# A nanobody against a tetratricopeptide repeat protein

The target was a tetratricopeptide repeat protein from *Pseudofrankia*.

Target sequence: EARPDTFLPTLATSLNNMSLQMGRVGRRKNALAASEQAVSIQRRLAEGRPDTFLPDLAMSLNNMSVQLGGLNRWEDSLVASEEAVGVYRRLTEVQPAIFLRDLAKSLNNMSTILVKLGRDDNAKIIREELIEIEETD

Starting nanobody, numbered sequentially along the chain: EVQLVESGGGLVQPGGSLRLSCTASGMVSRIFVTGWYRQAPGNQRELAATINKFGKLKYADSVKGRFTISRDKNTVYLQMNSLKPEDTAVYYCHLRQWSTPITLVDYWGQGTQVTVSS

Backbone model:
């Protein structure tokens, strides 16, 4: 039996996966729309059960940031990336062994966005955090 | 704004021990790195010990094996053992934290005097 709280996480994961595949085949507007739907669902779930769904929200935000970058919407991409990184920083403070790789991935994405925006000083700061993660891992 | 309150300094004989503490209050956010710097008379301020958000520790070569830094939430501690006259300095608490997701800001304590004399 499908329940709303069981169905919604599966739907959000499927939308995120579909978004990634659409992006790979160049269907960029469709990829973004799917990622936006995934993020919307994950926000709702994370508001109710943050310990369970904040990781999924962060992952979906990072994917949405990539899709926005694929449409050359770099300022919007940065906003989504900042939120994803913020969530991963929070998660890493509590469970570093689980989330350090995810944080590093989101920081790499953010660094790319900052370079695209000409924000090289900010990108340098983000790369310093990446170096500290690599030396800890 | 963040306020850093240091304590634990003082006068000690060579070979003695002191424990410094520094508590951050105010608009404390996600700390990137925190710790202790020191400045002896006539010298530049130098790193003594830091701990970053991932638990990675850094020590000046001159204090390795004698000093231990640790952190409990917004408080950072420096346990100083086997103190030597060359450890005499003002010790400053330092905190670097995110002010936005992509920018860092630094805060400094007022300093606490550590004097090691025979």
């Amino acid at each position: 039996e499908a329940r709303p709280d069981t169905f919604l996480p599966t739907l959000a994961t499927s939308l995120n996966n579909m978004s990634l595949q659409m992006g790979r085949v160049g269907r960029r507007k469709n990829a973004l729309a799917a990622s936006e739907q995934a993020v919307s669902i994950q926000r709702r779930l994370a508001e109710g059960r943050p310990d369970t769904f904040l990781p999924d929200l962060a992952m979906s935000l990072n994917n949405m940031s990539v899709q926005l970058g694929g449409l050359n919407r770099w300022e919007d991409s940065l906003v989504a990336s900042e939120e994803a990184v913020g969530v991963y920083r929070r998660l890493t403070e509590v469970q570093p062994a689980i989330f350090l790789r995810d944080l590093a991935k989101s920081l790499n994405n953010m660094s790319t966005i900052l370079v695209k925006l000409g924000r090289d000083d900010n990108a340098k700061i983000i790369r310093e955090e990446l170096i500290e993660i690599e030396e800890t891992d | 704004e963040v306020q850093l309150v240091e304590s634990g300094g003082g006068l000690v004989q060579p070979g003695g021990s002191l424990r410094l503490s520094c508590t951050a209050s105010g608009m404390v956010s996600r700390i990137f790195v925190t710790g202790w710097y020191r400045q002896a008379p006539g010298n530049q301020r130098e790193l003594a010990a830091t701990i970053n958000k991932f638990g990675k520790l850094k020590y000046a070569d001159s204090v390795k094996g004698r000093f231990t830094i640790s952190r409990d939430k917004n408080t950072v501690y420096l346990q100083m053992n086997s103190l030597k006259p060359e450890d005499t300095a003002v010790y400053y608490c330092h905190l670097r934290q995110w002010s936005t997701p992509i920018t860092l800001v630094d805060y400094w304590g007022q300093g606490t005097q550590v004097t090691v004399s025979s």

All structures were modeled, and every binding outcome is a prediction drawn from the modeled interface rather than a measurement.

## 1. R30N, F32Y and K56R

Combining R30N and F32Y in CDR1 with K56R in CDR2 improved predicted binding. Binder R30 had rested against target R90 and formed a salt bridge with E93, whereas asparagine only grazed E93. Tyrosine kept the aromatic contact with target E129. Arginine at 56 retained the salt bridge to target E132 and added a hydrogen bond to its backbone, but now merely lay against E135, formerly a second ionic partner. No single substitution could be credited, and all three were carried forward in the new parent.

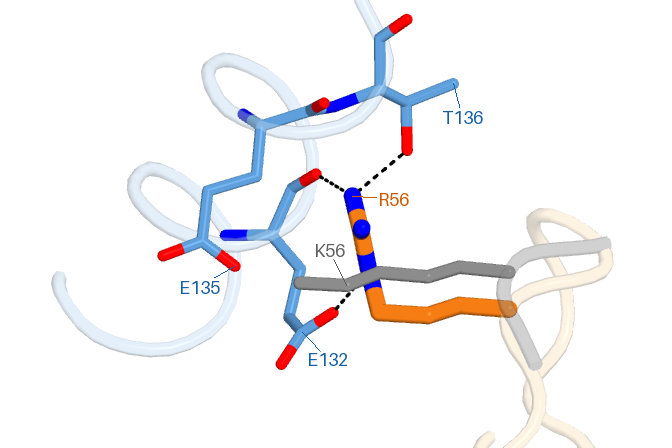
K56R beside target E132, E135 and T136, with the old side chain gray, the new one orange and target residues blue. Here and below, any dashes link polar atoms that lie close in one sampled model; the text goes by what most predictions agree on, which may be fewer bonds.

## 2. K53R and L104H

With K53R in CDR2 and L104H in CDR3, predicted binding was much weaker. In the parent, K53 paired with target E129 while lying near the like charge of R89, and binder L104 touched target I125. The mutant could not be placed reliably on the target. A bulkier cation near R89 or a polar ring against I125 may have been responsible.

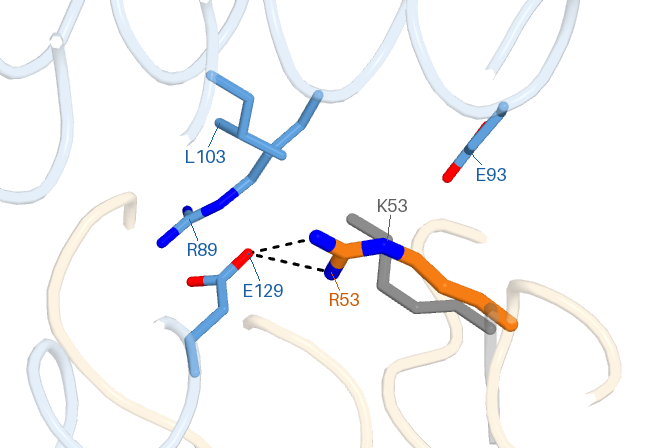
K53R with target R89, E93, L103 and E129.

## 3. K53S

K53S alone left predicted binding essentially unchanged. Serine, which scarcely reached target E93, gave up the salt bridge to E129 but also removed a positive charge from beside R89. Elsewhere, binder F54 met target L103, and framework residue R71 paired with target E93. Gains and losses plausibly canceled, and the parent was retained.

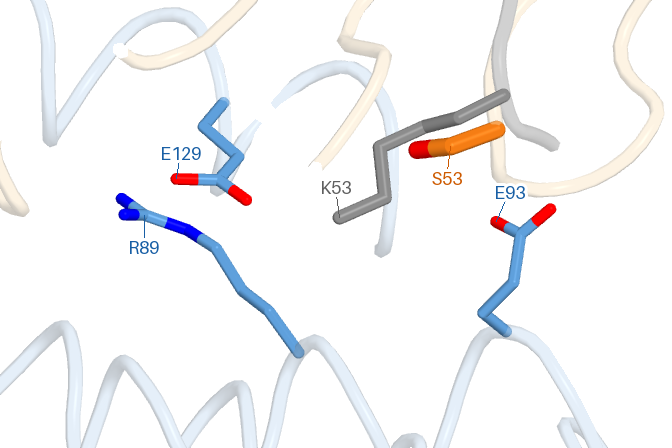
K53S near target R89, E93 and E129.

## 4. Y32H, R56Q and W98R

The mutant bearing Y32H, R56Q and W98R, one in each CDR, was a far poorer predicted binder. No dependable model of the complex emerged. In the parent, Y32 had touched target E129, R56 had paired with target E132, and W98 had covered target R89, I125, I126 and E129. Glutamine removed a complementary charge, while arginine at 98 would be expected to suit neither the isoleucines nor R89.

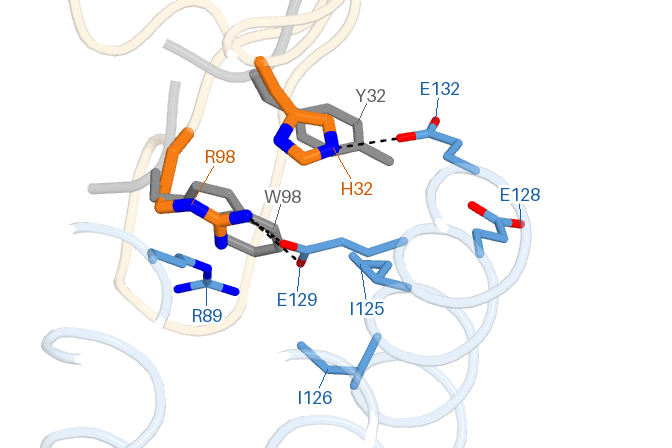
W98R and Y32H with target R89, I125, I126, E129 and E132.

## 5. N30I

Predicted binding became stronger with N30I in CDR1. Where asparagine had only brushed target E93, isoleucine settled against R89, R90 and E93. These charged helical residues have hydrocarbon stems, which probably offered a surface for a nonpolar side chain. Binder K53 also switched its salt bridge from target E129 to E93, escaping the charge of R89. This mutant became the parent.

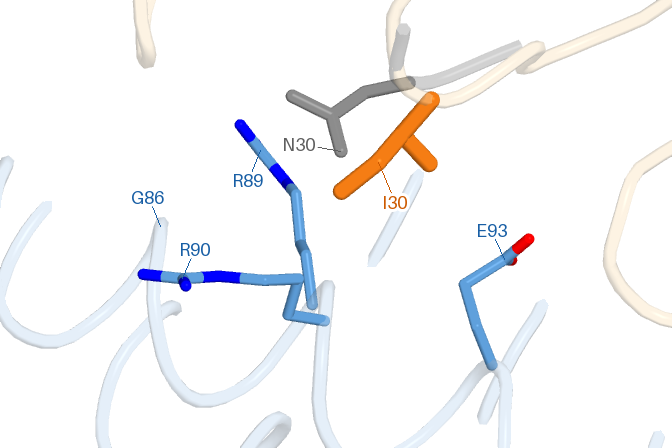
N30I beside target G86, R89, R90 and E93.

## 6. P101G and T103M

Two CDR3 substitutions, P101G and T103M, greatly reduced predicted binding. Glycine preserved the backbone hydrogen bond to target R89 and added one to E82, but lost proline's packing against E82. Methionine found no lasting partner, whereas threonine had lightly touched target N122. Because proline restricts the backbone and glycine frees it, a loss of loop rigidity may have outweighed the extra bond.

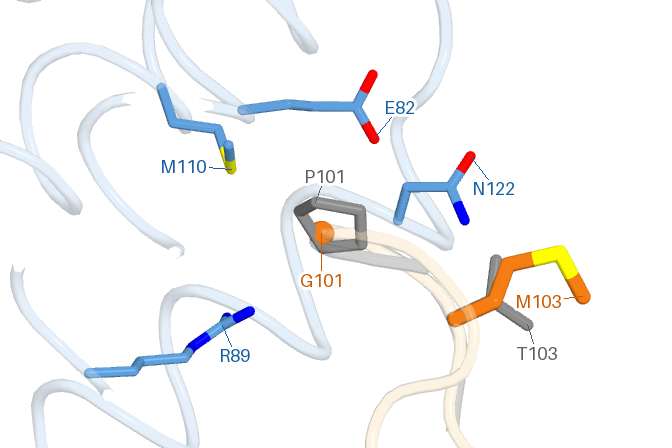
P101G and T103M with target E82, R89, M110 and N122.

## 7. Y32I, F54L and P101G

Together, Y32I, F54L and P101G made predicted binding far weaker. The mutant's position on the target was uncertain, so only the old contacts could be read. Binder F54, in CDR2, had spanned target L100, E129, E132, I133 and T136, and binder Y32 had also touched E129. Replacing both aromatic rings and the CDR3 proline probably cost both surface fit and rigidity.

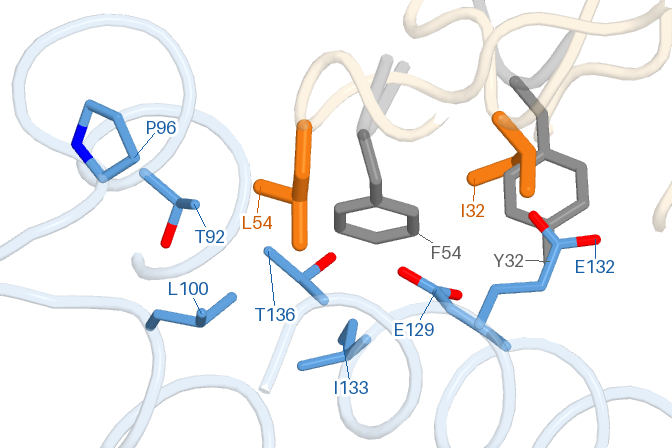
F54L and Y32I among target L100, E129, E132, I133 and T136.

## 8. Y32H

On its own, Y32H gave a poorer predicted binder. Histidine still lay against target E129 and even formed a hydrogen bond to E132, but CDR2 rearranged. Binder R56 lost its salt bridge to E132, F54 lost contact with E129, and K53 returned from target E93 to E129, close to R89 again. The new bond apparently did not repay these disturbances.

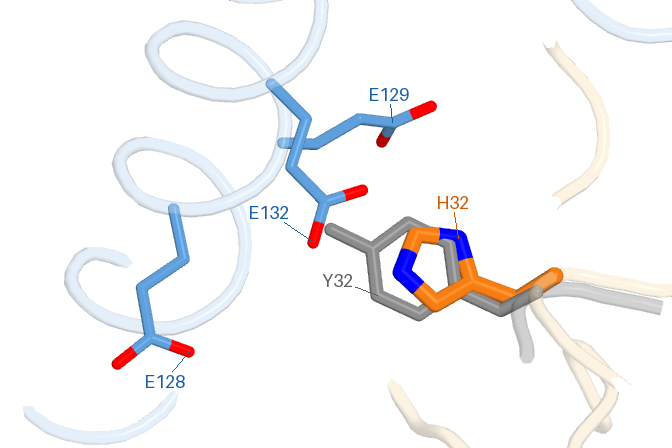
Y32H beside target E128, E129 and E132.

## 9. L104E

The CDR3 substitution L104E sharply reduced predicted binding. Glutamate contacted target I125 as leucine had, and binder F54 gained a contact with target L103, so the contacts alone did not explain the loss. A likely cause was the cost of drawing a carboxylate out of water to face a nonpolar side chain.

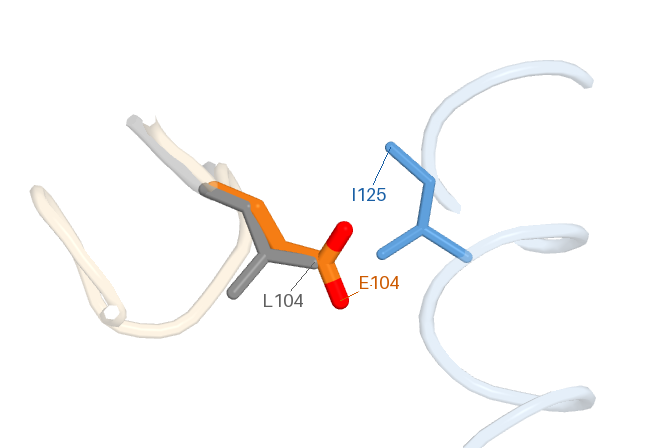
L104E against target I125.

## 10. Y32L and F54L

Predicted binding was much weaker after the double substitution Y32L and F54L. Leucine at 32 no longer held against target E129, and leucine at 54 kept only target L100 and T136. Binder I30 and K53 both let go of target E93, with K53 moving back to E129 near R89. Hydrophobicity alone seemed unable to replace the reach and flat faces of the rings.

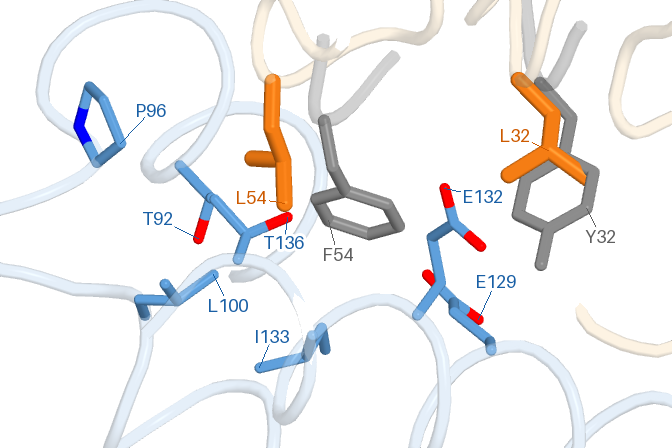
F54L and Y32L with target L100, E129, E132, I133 and T136.

## 11. W98S

W98S in CDR3 produced a far poorer predicted binder. Tryptophan had bridged target R89 on one helix and I125, I126 and E129 on another, and with serine no trustworthy binding arrangement was found. As the only substitution, it pointed to the large indole ring as an anchor that a small polar group could not replace.

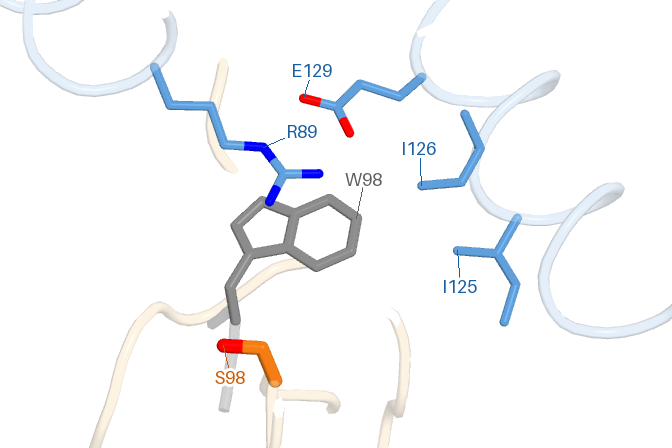
W98S with target R89, I125, I126 and E129.

## 12. K53S and R56K

Pairing K53S with R56K in CDR2 improved predicted binding. Serine surrendered the salt bridge to target E93, while the restored lysine at 56 kept those to E132 and E135. Binder K58 gained a salt bridge to E132 as well, although binder N52 lost its hydrogen bond there, and I30 and F54 lost contact with target E93 and E129, respectively.

The contacts did not clearly account for the gain. K53S had been neutral in an earlier parent, so the benefit may have depended on the lysine pair or on the presence of I30. Both substitutions passed into the new parent.

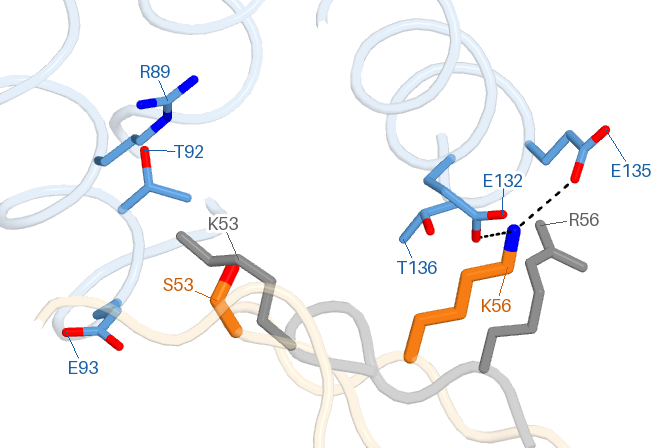
R56K and K53S with target R89, E93, E132 and E135.

## 13. I30A, F54M and T103E

The combination of I30A, F54M and T103E reduced predicted binding. Alanine barely reached target R89, where isoleucine had covered R89 and R90. Methionine preserved most of phenylalanine's contacts but missed target T92, and glutamate, like threonine, only skimmed target N122. Thinner packing at binder positions 30 and 54 was a plausible cause.

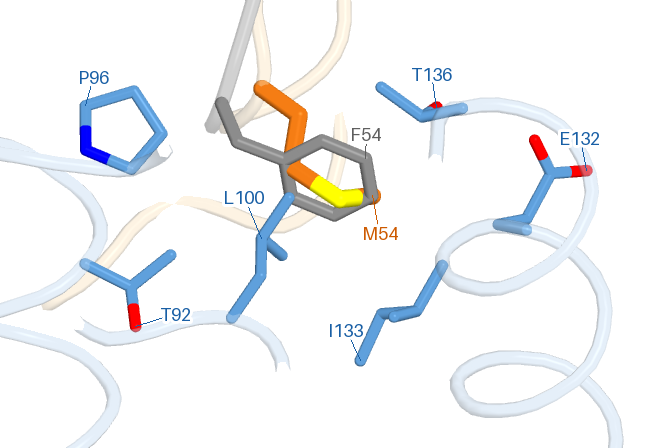
F54M among target T92, L100, E132, I133 and T136.

## 14. I30N, Y32L and F54V

A much poorer predicted binder resulted from I30N, Y32L and F54V. Asparagine kept target R89 but lost R90, leucine hardly met E129, and valine retained only I133 from phenylalanine's broad patch. Binder N52 recovered its hydrogen bond to target E132, which apparently could not offset packing losses in both CDR1 and CDR2.

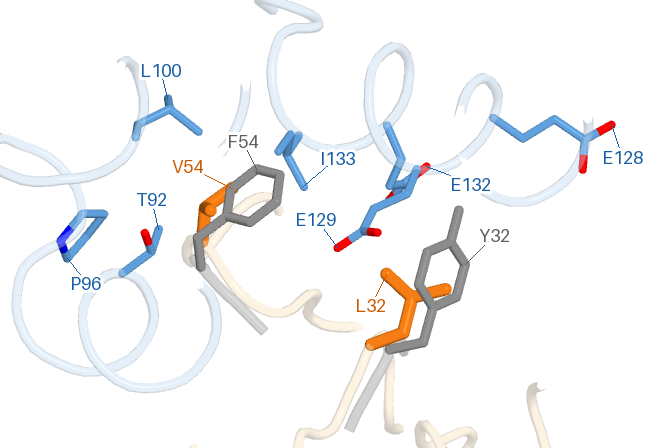
F54V and Y32L with target T92, L100, E129, E132 and I133.

## 15. F54M and I102Q

With F54M and the CDR3 substitution I102Q, predicted binding was greatly reduced. Isoleucine had nestled against target M110, L114 and N122. Glutamine made hydrogen bonds to target E82 and N122 but lost M110, while methionine at 54 touched only target L100 and I133. The salt bridges from binder K58 and R71 also disappeared. A polar amide probably suited this largely nonpolar site badly, although its effect was not isolated.

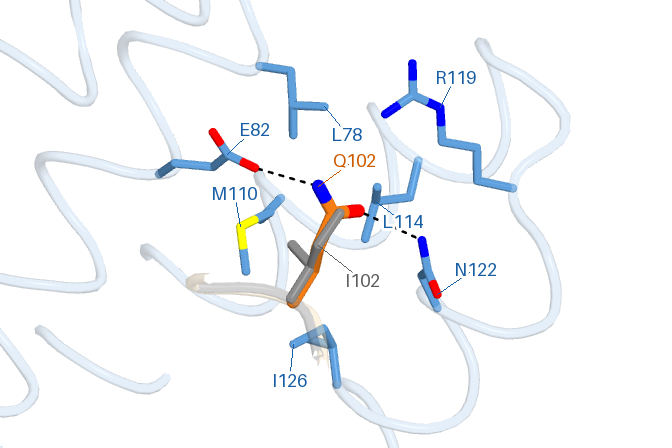
I102Q among target E82, M110, L114 and N122.

## 16. F54Y, T103I and L104F

Introducing F54Y, T103I and L104F left predicted binding far weaker. Tyrosine packed broadly and formed a hydrogen bond to target E129, though it left E132. Isoleucine at 103 had no stable partner, and phenylalanine at 104 remained on target I125. However, binder W98 lost target I126, and binder I102 lost its backbone hydrogen bond to target N122. The bulkier residues may have displaced CDR3, but a penalty from the tyrosine hydroxyl could not be excluded.

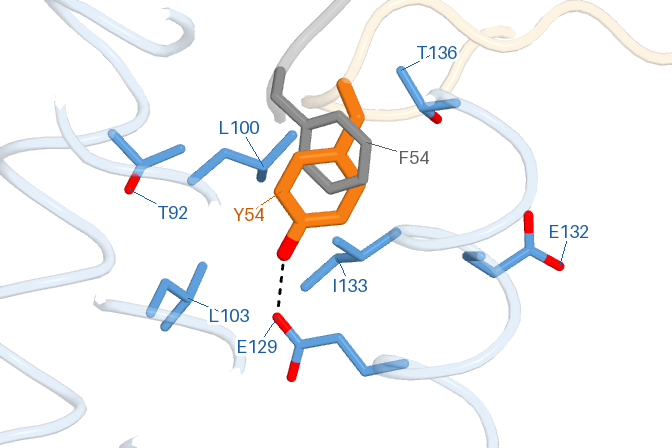
F54Y with target T92, L100, L103, E129, I133 and T136.

## What the predictions favored

The best design was mutant 12, which differed from the start by R30I, F32Y and K53S. Its predicted binding was far stronger than that of the starting nanobody, and its interface was modeled with confidence.

Final sequence: EVQLVESGGGLVQPGGSLRLSCTASGMVSIIYVTGWYRQAPGNQRELAATINSFGKLKYADSVKGRFTISRDKNTVYLQMNSLKPEDTAVYYCHLRQWSTPITLVDYWGQGTQVTVSS

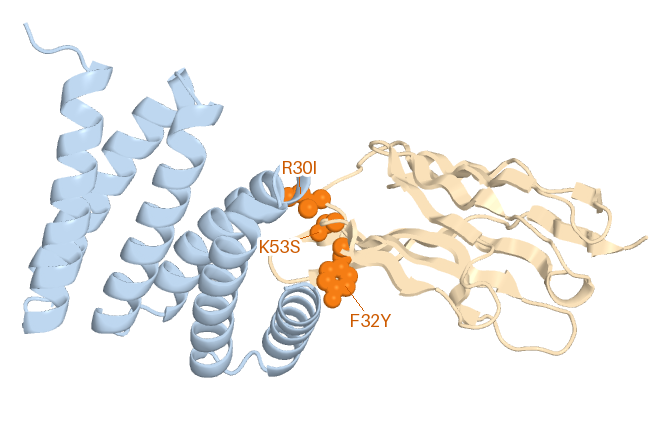
The final complex, with the target pale blue, the binder pale orange and the side chains that differ from the start shown as orange spheres.

The predictions favored a binder that laid aromatic and aliphatic side chains across the target's helices. In CDR3, this meant a large ring at W98 over target I125 and I126, nonpolar I102 against target M110 and L114, nonpolar L104 on target I125, and probably a rigid P101. In the other loops, it meant I30 along the stems of target R89 and R90, aromatic Y32 on target E129, and F54 over target L100 and I133. Positive binder residues suited the acidic sites, with K56 and K58 at target E132, K56 also at E135, and R71 at target E93, but position 53 needed no charge.

The clearest changes to avoid were a small polar residue at 98, a negative charge at 104 and, less severely, histidine at 32. Replacing F54, P101 or I102 was also disfavored, though only ever in combination with other substitutions. Added hydrogen bonds did not rescue predicted binding in mutants that disturbed the packing of this core.